Biochemist: How does a small protein grip a surface that mixes a strand's backbone hydrogen-bonding groups with greasy patches and charged side chains? That is the problem at this site on TsaE, a tRNA threonylcarbamoyladenosine biosynthesis protein from Candidatus Saccharibacteria.

The target sequence is: MNFEKEIKSTDEMIAFGEEIGRQISEGMVLELVGDVGAGKTTFTKGLAKGLGISETVQSPTFTISRVYEGEKLTLSHYDFYRLNDYGIMEMELAENLSNPKNVTVVEWAGDLAEILPKKHLKLVFESLSENQRKVKVREVQ

The starting minibinder, of 84 residues, is: MLLYQVRFMNSLFYFAVDADGSPEEKKDRVKFIVEQIVRQNVDDPALRVIRVDGEYDPERREYRVVVRYANGSESNLIAKLIRQ

Structure prediction before any mutation:
Amino acid sequence: MNFEKEIKSTDEMIAFGEEIGRQISEGMVLELVGDVGAGKTTFTKGLAKGLGISETVQSPTFTISRVYEGEKLTLSHYDFYRLNDYGIMEMELAENLSNPKNVTVVEWAGDLAEILPKKHLKLVFESLSENQRKVKVREVQ
Amino acid sequence: MLLYQVRFMNSLFYFAVDADGSPEEKKDRVKFIVEQIVRQNVDDPALRVIRVDGEYDPERREYRVVVRYANGSESNLIAKLIRQ
């Protein structure tokens, strides 16, 4: 899966995430790369909808991660933007990655990118203008 | 750092607290974070947070946090230490 998608609104970003989420039937890892405001959390809101998760995804303010328990799949959303000591989360992330029912989304992976499975999906979010984004989707091996 | 887990509604939340603070400073930080988790995830006007109390259980290595709402109800949350 290697392609690019141009996104022209928040609603389009949510719809794109939902489309991807509907295609997911087992645990996988999505690494989201992009600057603040590039649409990573907006995409994840859509992804949760496509996975059948009823809770609204929110950008973590004071937490490092949130796990949304679904009927068939679990969404685990990590945001390491504010974390100074990645080591305390390394084992927790590794345990979560071993669960075949977990769909794991990681924002701001930093050094923790090294413990992600070799095979995962990488999404690079680029701001083209105030309202336009480009999402580059790559399978990493 | 100290890594805590708290369950609220249908989610598990993970947050970190500086290990170097006094017991009271750490308790206040945990109470604050749990309060923010509740405020961000409760949209019912009857469930306006009016008080947050917390105490530490050293045997279980956890905080027991009570969030009291304007309608007289409360939520009891447990923030468990899972890594240090």

Structural biologist: Every structure and binding effect here is computed, not measured. In the starting model, the binder's second strand pairs with target residues I64, S65 and V67, while its helix lies against the target's F62 and T63.

Biochemist: The binder's Y14, on that strand, pairs with I64 and S65 and hydrogen-bonds to the target's E92. What does Y14M do?

Structural biologist: It comes out ahead in the prediction and becomes the current lead. Methionine keeps the backbone pairing and nestles against the target's S65, M89 and E92. A flexible chain may fit here better than a rigid ring, even though the E92 hydrogen bond goes, as does the salt bridge from binder R7 to target E69.

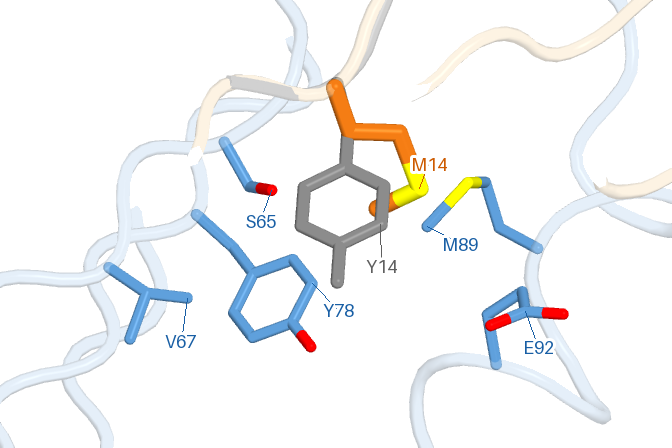
Y14M beside target S65, M89 and E92, with the old side chain gray, the new one orange and target residues blue. Here and below, any dashes link polar atoms that lie close in one sampled model; the discussion ignores those that don't recur across predictions.

Biochemist: And L12F/F15H/Q36V? On the strand, L12 pairs with target V67 and F15 touches T63; on the helix, Q36 meets F62.

Structural biologist: This mutant underperforms badly in silico. It has no reliable placement on the target, so contacts cannot tell us which replacement is responsible.

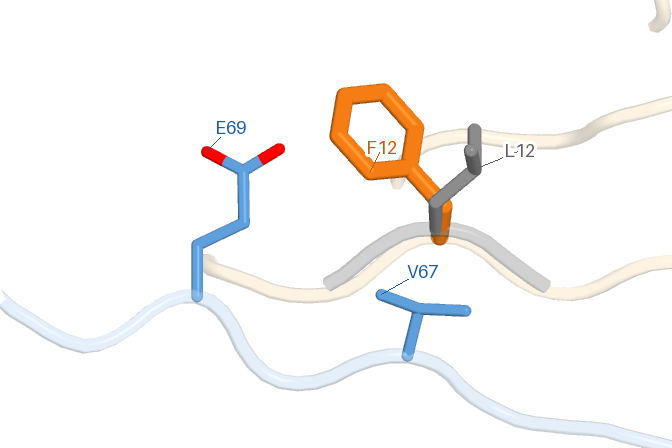
L12F with target V67 and E69.

Biochemist: What about L12W/I33F, changing that same partner of V67 and a helix residue resting against target F62?

Structural biologist: The modelled interaction gets weaker. W12 adds a hydrogen bond to target E69, but F33 only grazes F62, binder F32 loses that ring, and binder N10 loses its bonds to E55 and E69. The bulkier F33 may disturb how the helix sits.

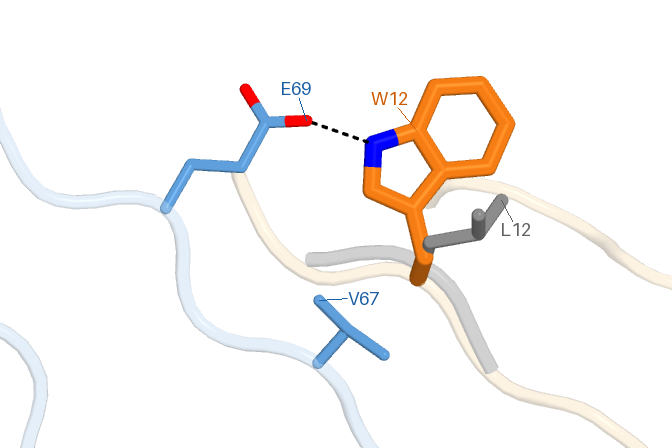
L12W near target V67 and E69.

Biochemist: The binder's loop residue N10 bonds to target E55 and E69, while L12 and M14 make the strand pairing. How does N10V/L12D/M14S fare?

Structural biologist: It falls far behind in the prediction, with no dependable bound arrangement. Valine lacks asparagine's amide and serine lacks methionine's reach, but their effects cannot be separated from aspartate's.

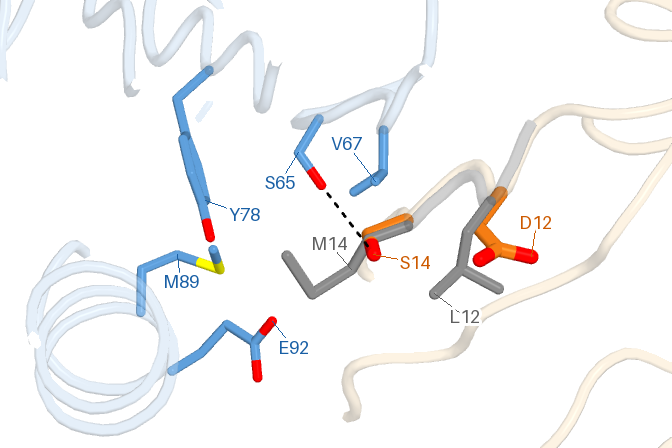
M14S and L12D with target S65, V67, M89 and E92.

Biochemist: Take Q36L alone, where glutamine leans on the target's F62.

Structural biologist: That is computed to be unfavorable. Leucine still touches F62, but binder F32 no longer does, and N10 loses its bond to the target's E69 backbone. A greasier side chain may simply displace a useful neighbor.

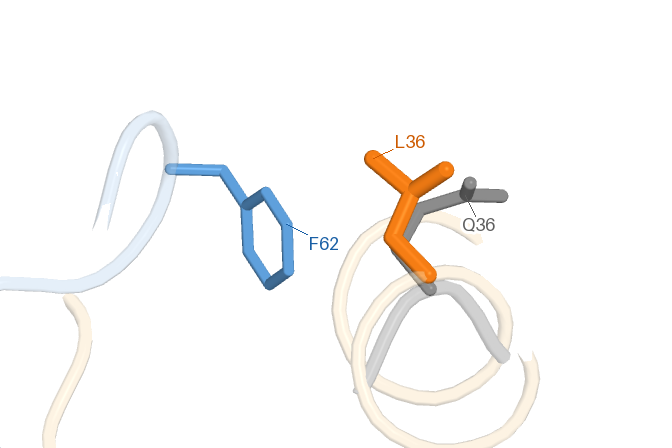
Q36L beside target F62.

Biochemist: The helix's Q40 bonds to target Q58, and R83, on the binder's fifth strand, touches I88 and M91 and forms a salt bridge with E92. What of Q40T/R83Y?

Structural biologist: The pair is predicted to destabilize the complex. T40 keeps only the backbone bond to Q58, and Y83 only the I88 contact, which binder L3 loses. The missing salt bridge plausibly contributes.

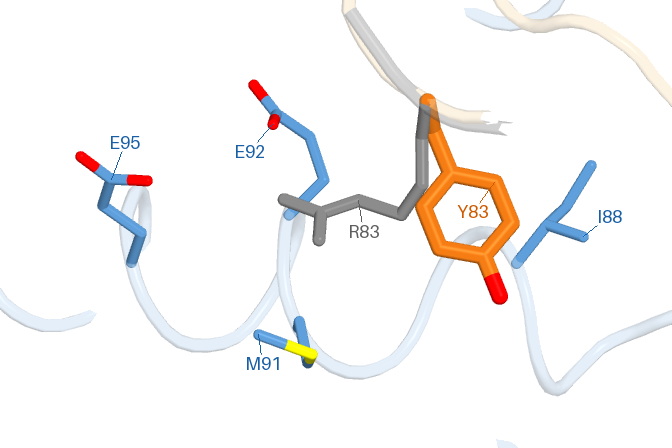
R83Y with target I88, M91, E92 and E95.

Biochemist: On the pairing strand, S11 hydrogen-bonds to target R66, next to L12's bond with V67. Does S11N/L12E matter?

Structural biologist: The prediction comes out about level, so the current lead stays. N11 keeps R66, adds bonds to target E55 and V67, and touches Y68; E12 lies against V67. The cost of taking polar groups out of water may offset these additions.

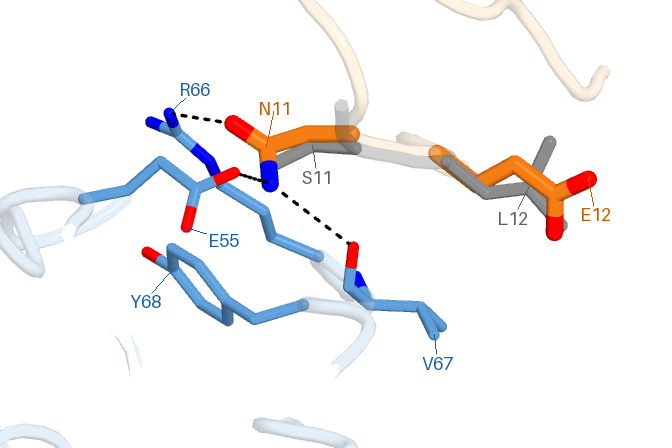
S11N and L12E among target E55, R66, V67 and Y68.

Biochemist: Consider M14R/F32Y/Q40E. M14 sits against target S65, M89 and E92, F32 against F62, and Q40 against Q58.

Structural biologist: It underperforms in silico. R14 retains only the backbone pairing, forming no salt bridge with E92, while Y32 and E40 both touch F62. Lost packing at position 14 is one possible cause among the three replacements.

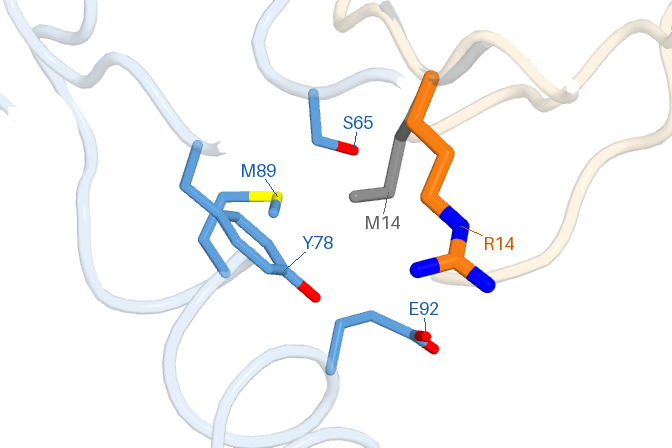
M14R with target S65, Y78, M89 and E92.

Biochemist: What happens with A16L/N41V? The strand's A16 just brushes target I64, and the helix's N41 hydrogen-bonds to R66.

Structural biologist: The modelled interaction gets stronger, and both replacements join Y14M in the current lead. L16 reaches target I88 and binder L3 gains E92, although V41 hardly meets R66 and M14 loses M89. Leucine may cover nonpolar surface that alanine cannot reach, but neither replacement appears alone.

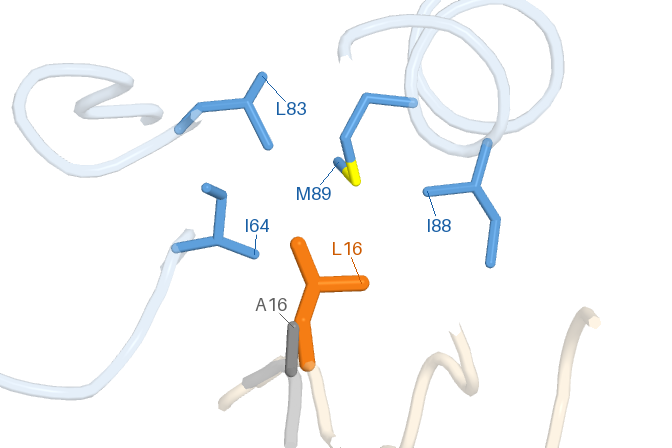
A16L near target I64, L83, I88 and M89.

Biochemist: And I33F by itself, where isoleucine contacts target F62?

Structural biologist: It is computed to be strongly unfavorable. The contacts don't explain this: F33 still touches F62, and binder L12 and L16 even gain contacts. Both mutants carrying this ring lose ground, so I suspect a poor fit of shape.

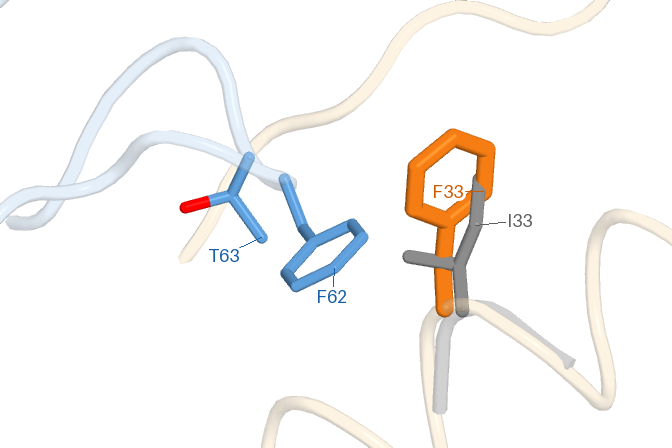
I33F beside target F62 and T63.

Biochemist: In the helix, R29 skims target F62, and Q40 bonds to Q58 and S59. How about R29M/Q40M?

Structural biologist: That comes out behind in the prediction. M29 finds no lasting partner, and M40 touches Q58 without either hydrogen bond, which may account for the decline.

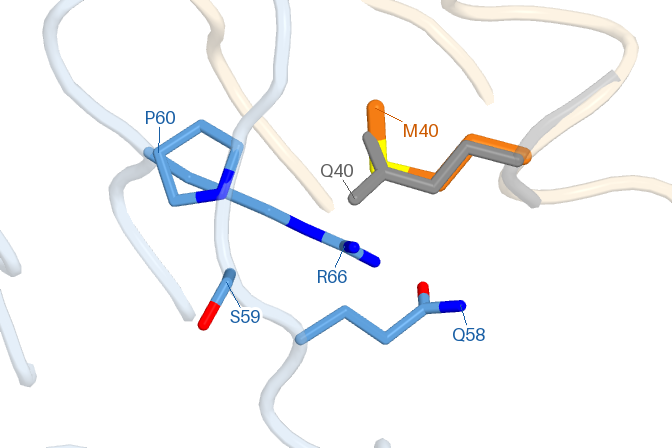
Q40M with target Q58, S59, P60 and R66.

Biochemist: Q40Y/I82E/R83Y changes that glutamine too, along with binder I82, which grazes target E92, and binder R83, now salt-bridged to E92 and E95. What follows?

Structural biologist: It is predicted to destabilize the complex greatly, and its position on the target is uncertain. Removing a positive charge and adding a negative one beside those glutamates could cause repulsion, though Y40 may contribute.

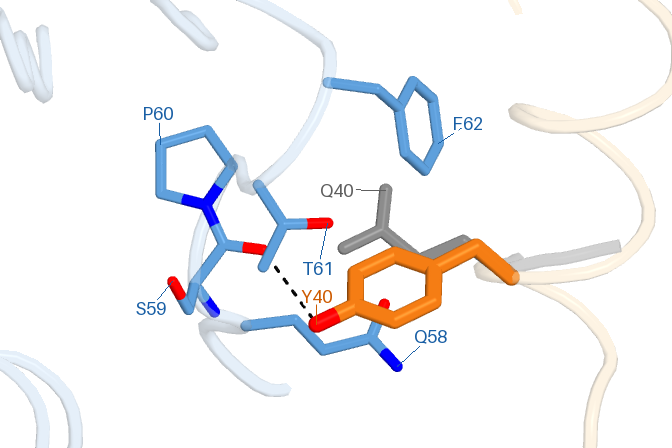
Q40Y near target Q58, S59, T61 and F62.

Biochemist: What does L12I do to a residue that pairs with target V67 through its backbone?

Structural biologist: The modelled interaction is essentially unchanged, and the current lead keeps leucine. Isoleucine makes the same bond, which presumably depends little on where the side chain branches.

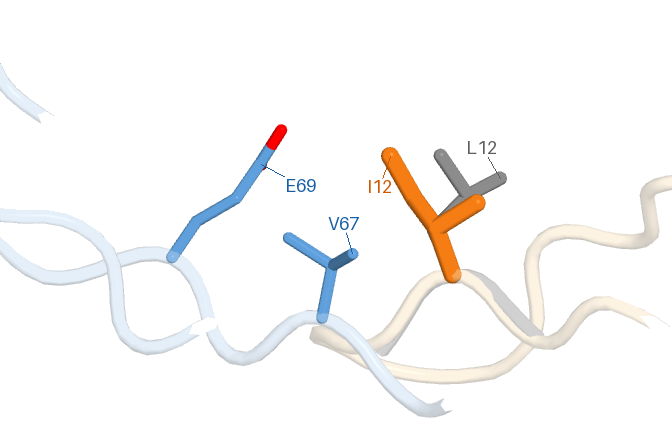
L12I with target V67 and E69.

Biochemist: And M14Q? Besides its strand pairing, methionine now rests against target E92.

Structural biologist: It roughly ties in silico, so methionine stays. Glutamine preserves those contacts and adds hydrogen bonds to S65 and E92. Similar length and flexibility seem to count for more here than polarity.

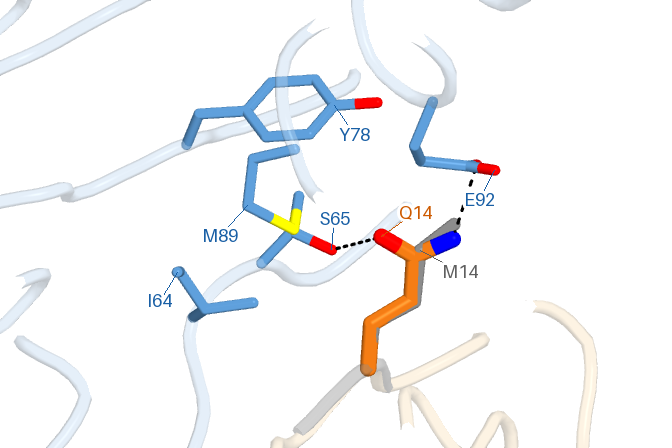
M14Q among target I64, S65, M89 and E92.

Biochemist: On the binder's first strand, L3 touches target I88, M89 and E92. F13 covers T63 and R66, and Q40 meets Q58 and S59. What about L3Y/F13L/Q40Y?

Structural biologist: The modelled interaction gets much weaker, and no trustworthy arrangement emerges. Crowding by either tyrosine or loss of the F13 ring could be responsible.

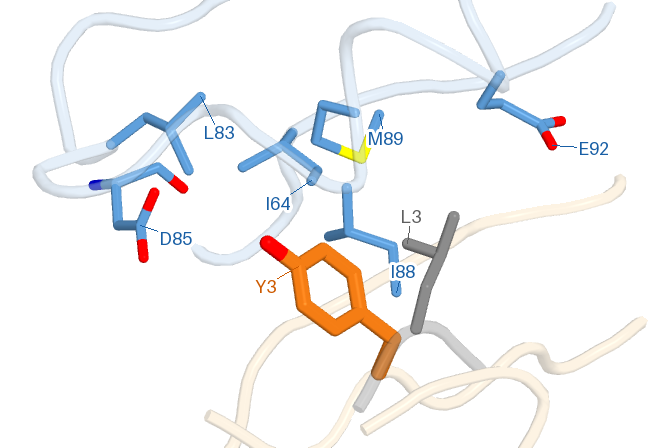
L3Y with target I64, I88, M89 and E92.

Biochemist: Take Q5R/L12I/M14Y. Q5, on the first strand, has no persistent target partner; L12 and M14 pair with the target strand, and M14 also touches E92.

Structural biologist: This mutant is computed to be unfavorable. R5 stays unengaged, I12 keeps its pairing and Y14 regains the E92 hydrogen bond, but binder Q40 loses its backbone bond to Q58 and binder R83 its packing against E92. Since L12I alone is neutral and Y14M helps, tyrosine is the likeliest cause.

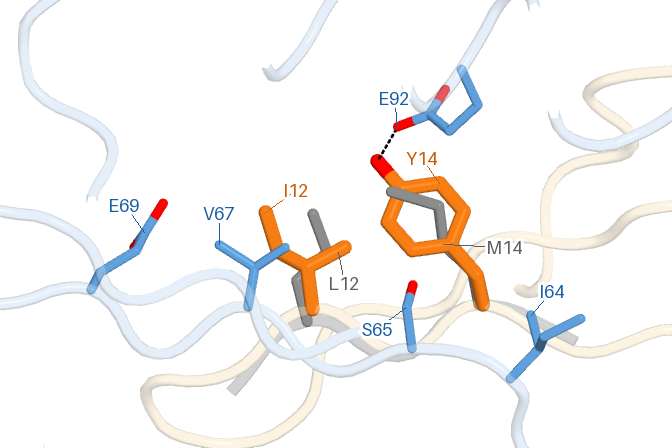
M14Y and L12I with target I64, S65, V67, E69 and E92.

Biochemist: How does F15E/Q40L fare, given that F15 lies on target T63 and Q40 bonds to Q58 and S59?

Structural biologist: It lands far behind in the prediction, without a credible bound position. Burying a charge in place of the ring would be costly, and leucine has no polar tip, but either explanation is an inference.

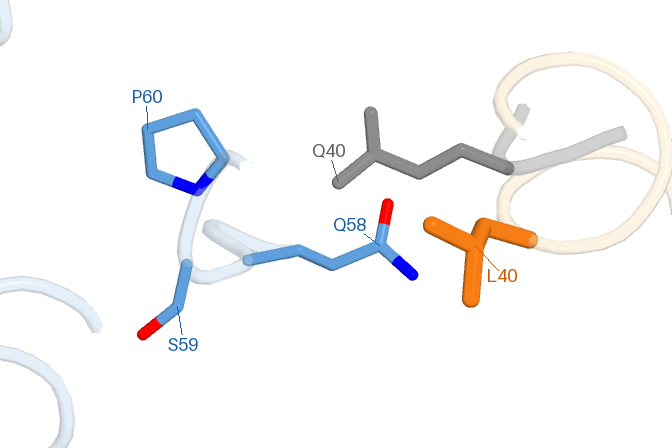
Q40L near target Q58, S59 and P60, with the mutant laid onto the earlier design's pose.

Biochemist: What about F32L, where the helix's ring meets the target's F62?

Structural biologist: It underperforms in silico. Leucine makes no sustained contact with the target, suggesting that this position needs the ring's reach and broad face.

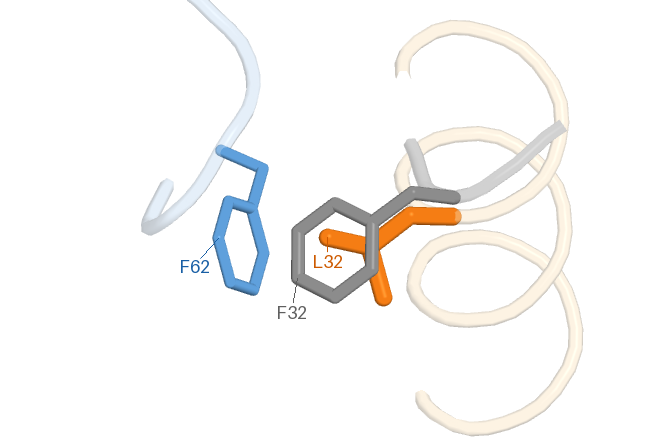
F32L beside target F62.

Biochemist: And Q5R/L12I/Q40E? Q5 has no regular partner, L12 pairs with target V67, and Q40 bonds to Q58 and S59.

Structural biologist: It is predicted to stabilize the complex and becomes the current lead. E40 forms a salt bridge with target R66, R5 remains unengaged and I12 keeps its pairing. Binder N10 trades its E55 bond for backbone pairing with E69. The salt bridge is a plausible cause, though no mutant isolates it. It is absent in M14R/F32Y/Q40E, so it seems to depend on the surrounding residues.

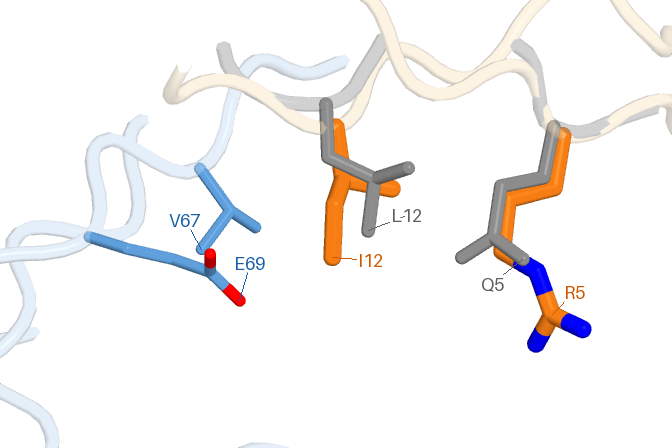
L12I and Q5R with target V67 and E69.

Biochemist: Which design is best overall?

Structural biologist: The one carrying Q5R/L12I/Y14M/A16L/Q40E/N41V, which comes out far ahead of the start in the prediction, with a confidently modelled interface.

Its sequence is: MLLYRVRFMNSIFMFLVDADGSPEEKKDRVKFIVEQIVREVVDDPALRVIRVDGEYDPERREYRVVVRYANGSESNLIAKLIRQ

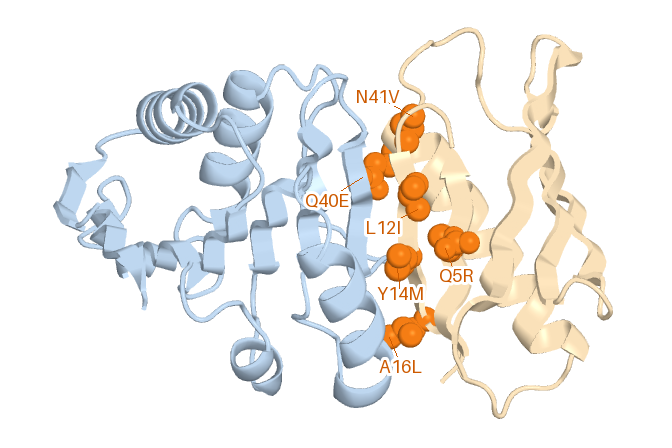
The whole final complex, with the target pale blue, the binder pale orange and side chains that differ from the start as orange spheres.

Biochemist: So what does this target want from a binder?

Structural biologist: The predictions favor a strand whose positions 10, 12 and 14 pair with the target backbone at E69, V67, S65 and I64. Position 12 takes leucine or isoleucine, and 14 prefers a flexible, uncharged chain such as methionine or glutamine. Around that strand, they favor nonpolar cover: binder L3 and L16 on target I88, binder F13, F15 and I37 on T63, and binder F32 and I33, alongside Q36, on F62. Complementary charges complete the modelled interface, with binder E40 facing R66, R7 facing E69, and R83 facing E92 and E95.

They argue against tyrosine at 14, leucine at 32 or 36, and especially phenylalanine at 33. Mutants that replace the binder's L3, F13, F15 or R83 also come out behind, although always with other replacements present, so those warnings are less certain.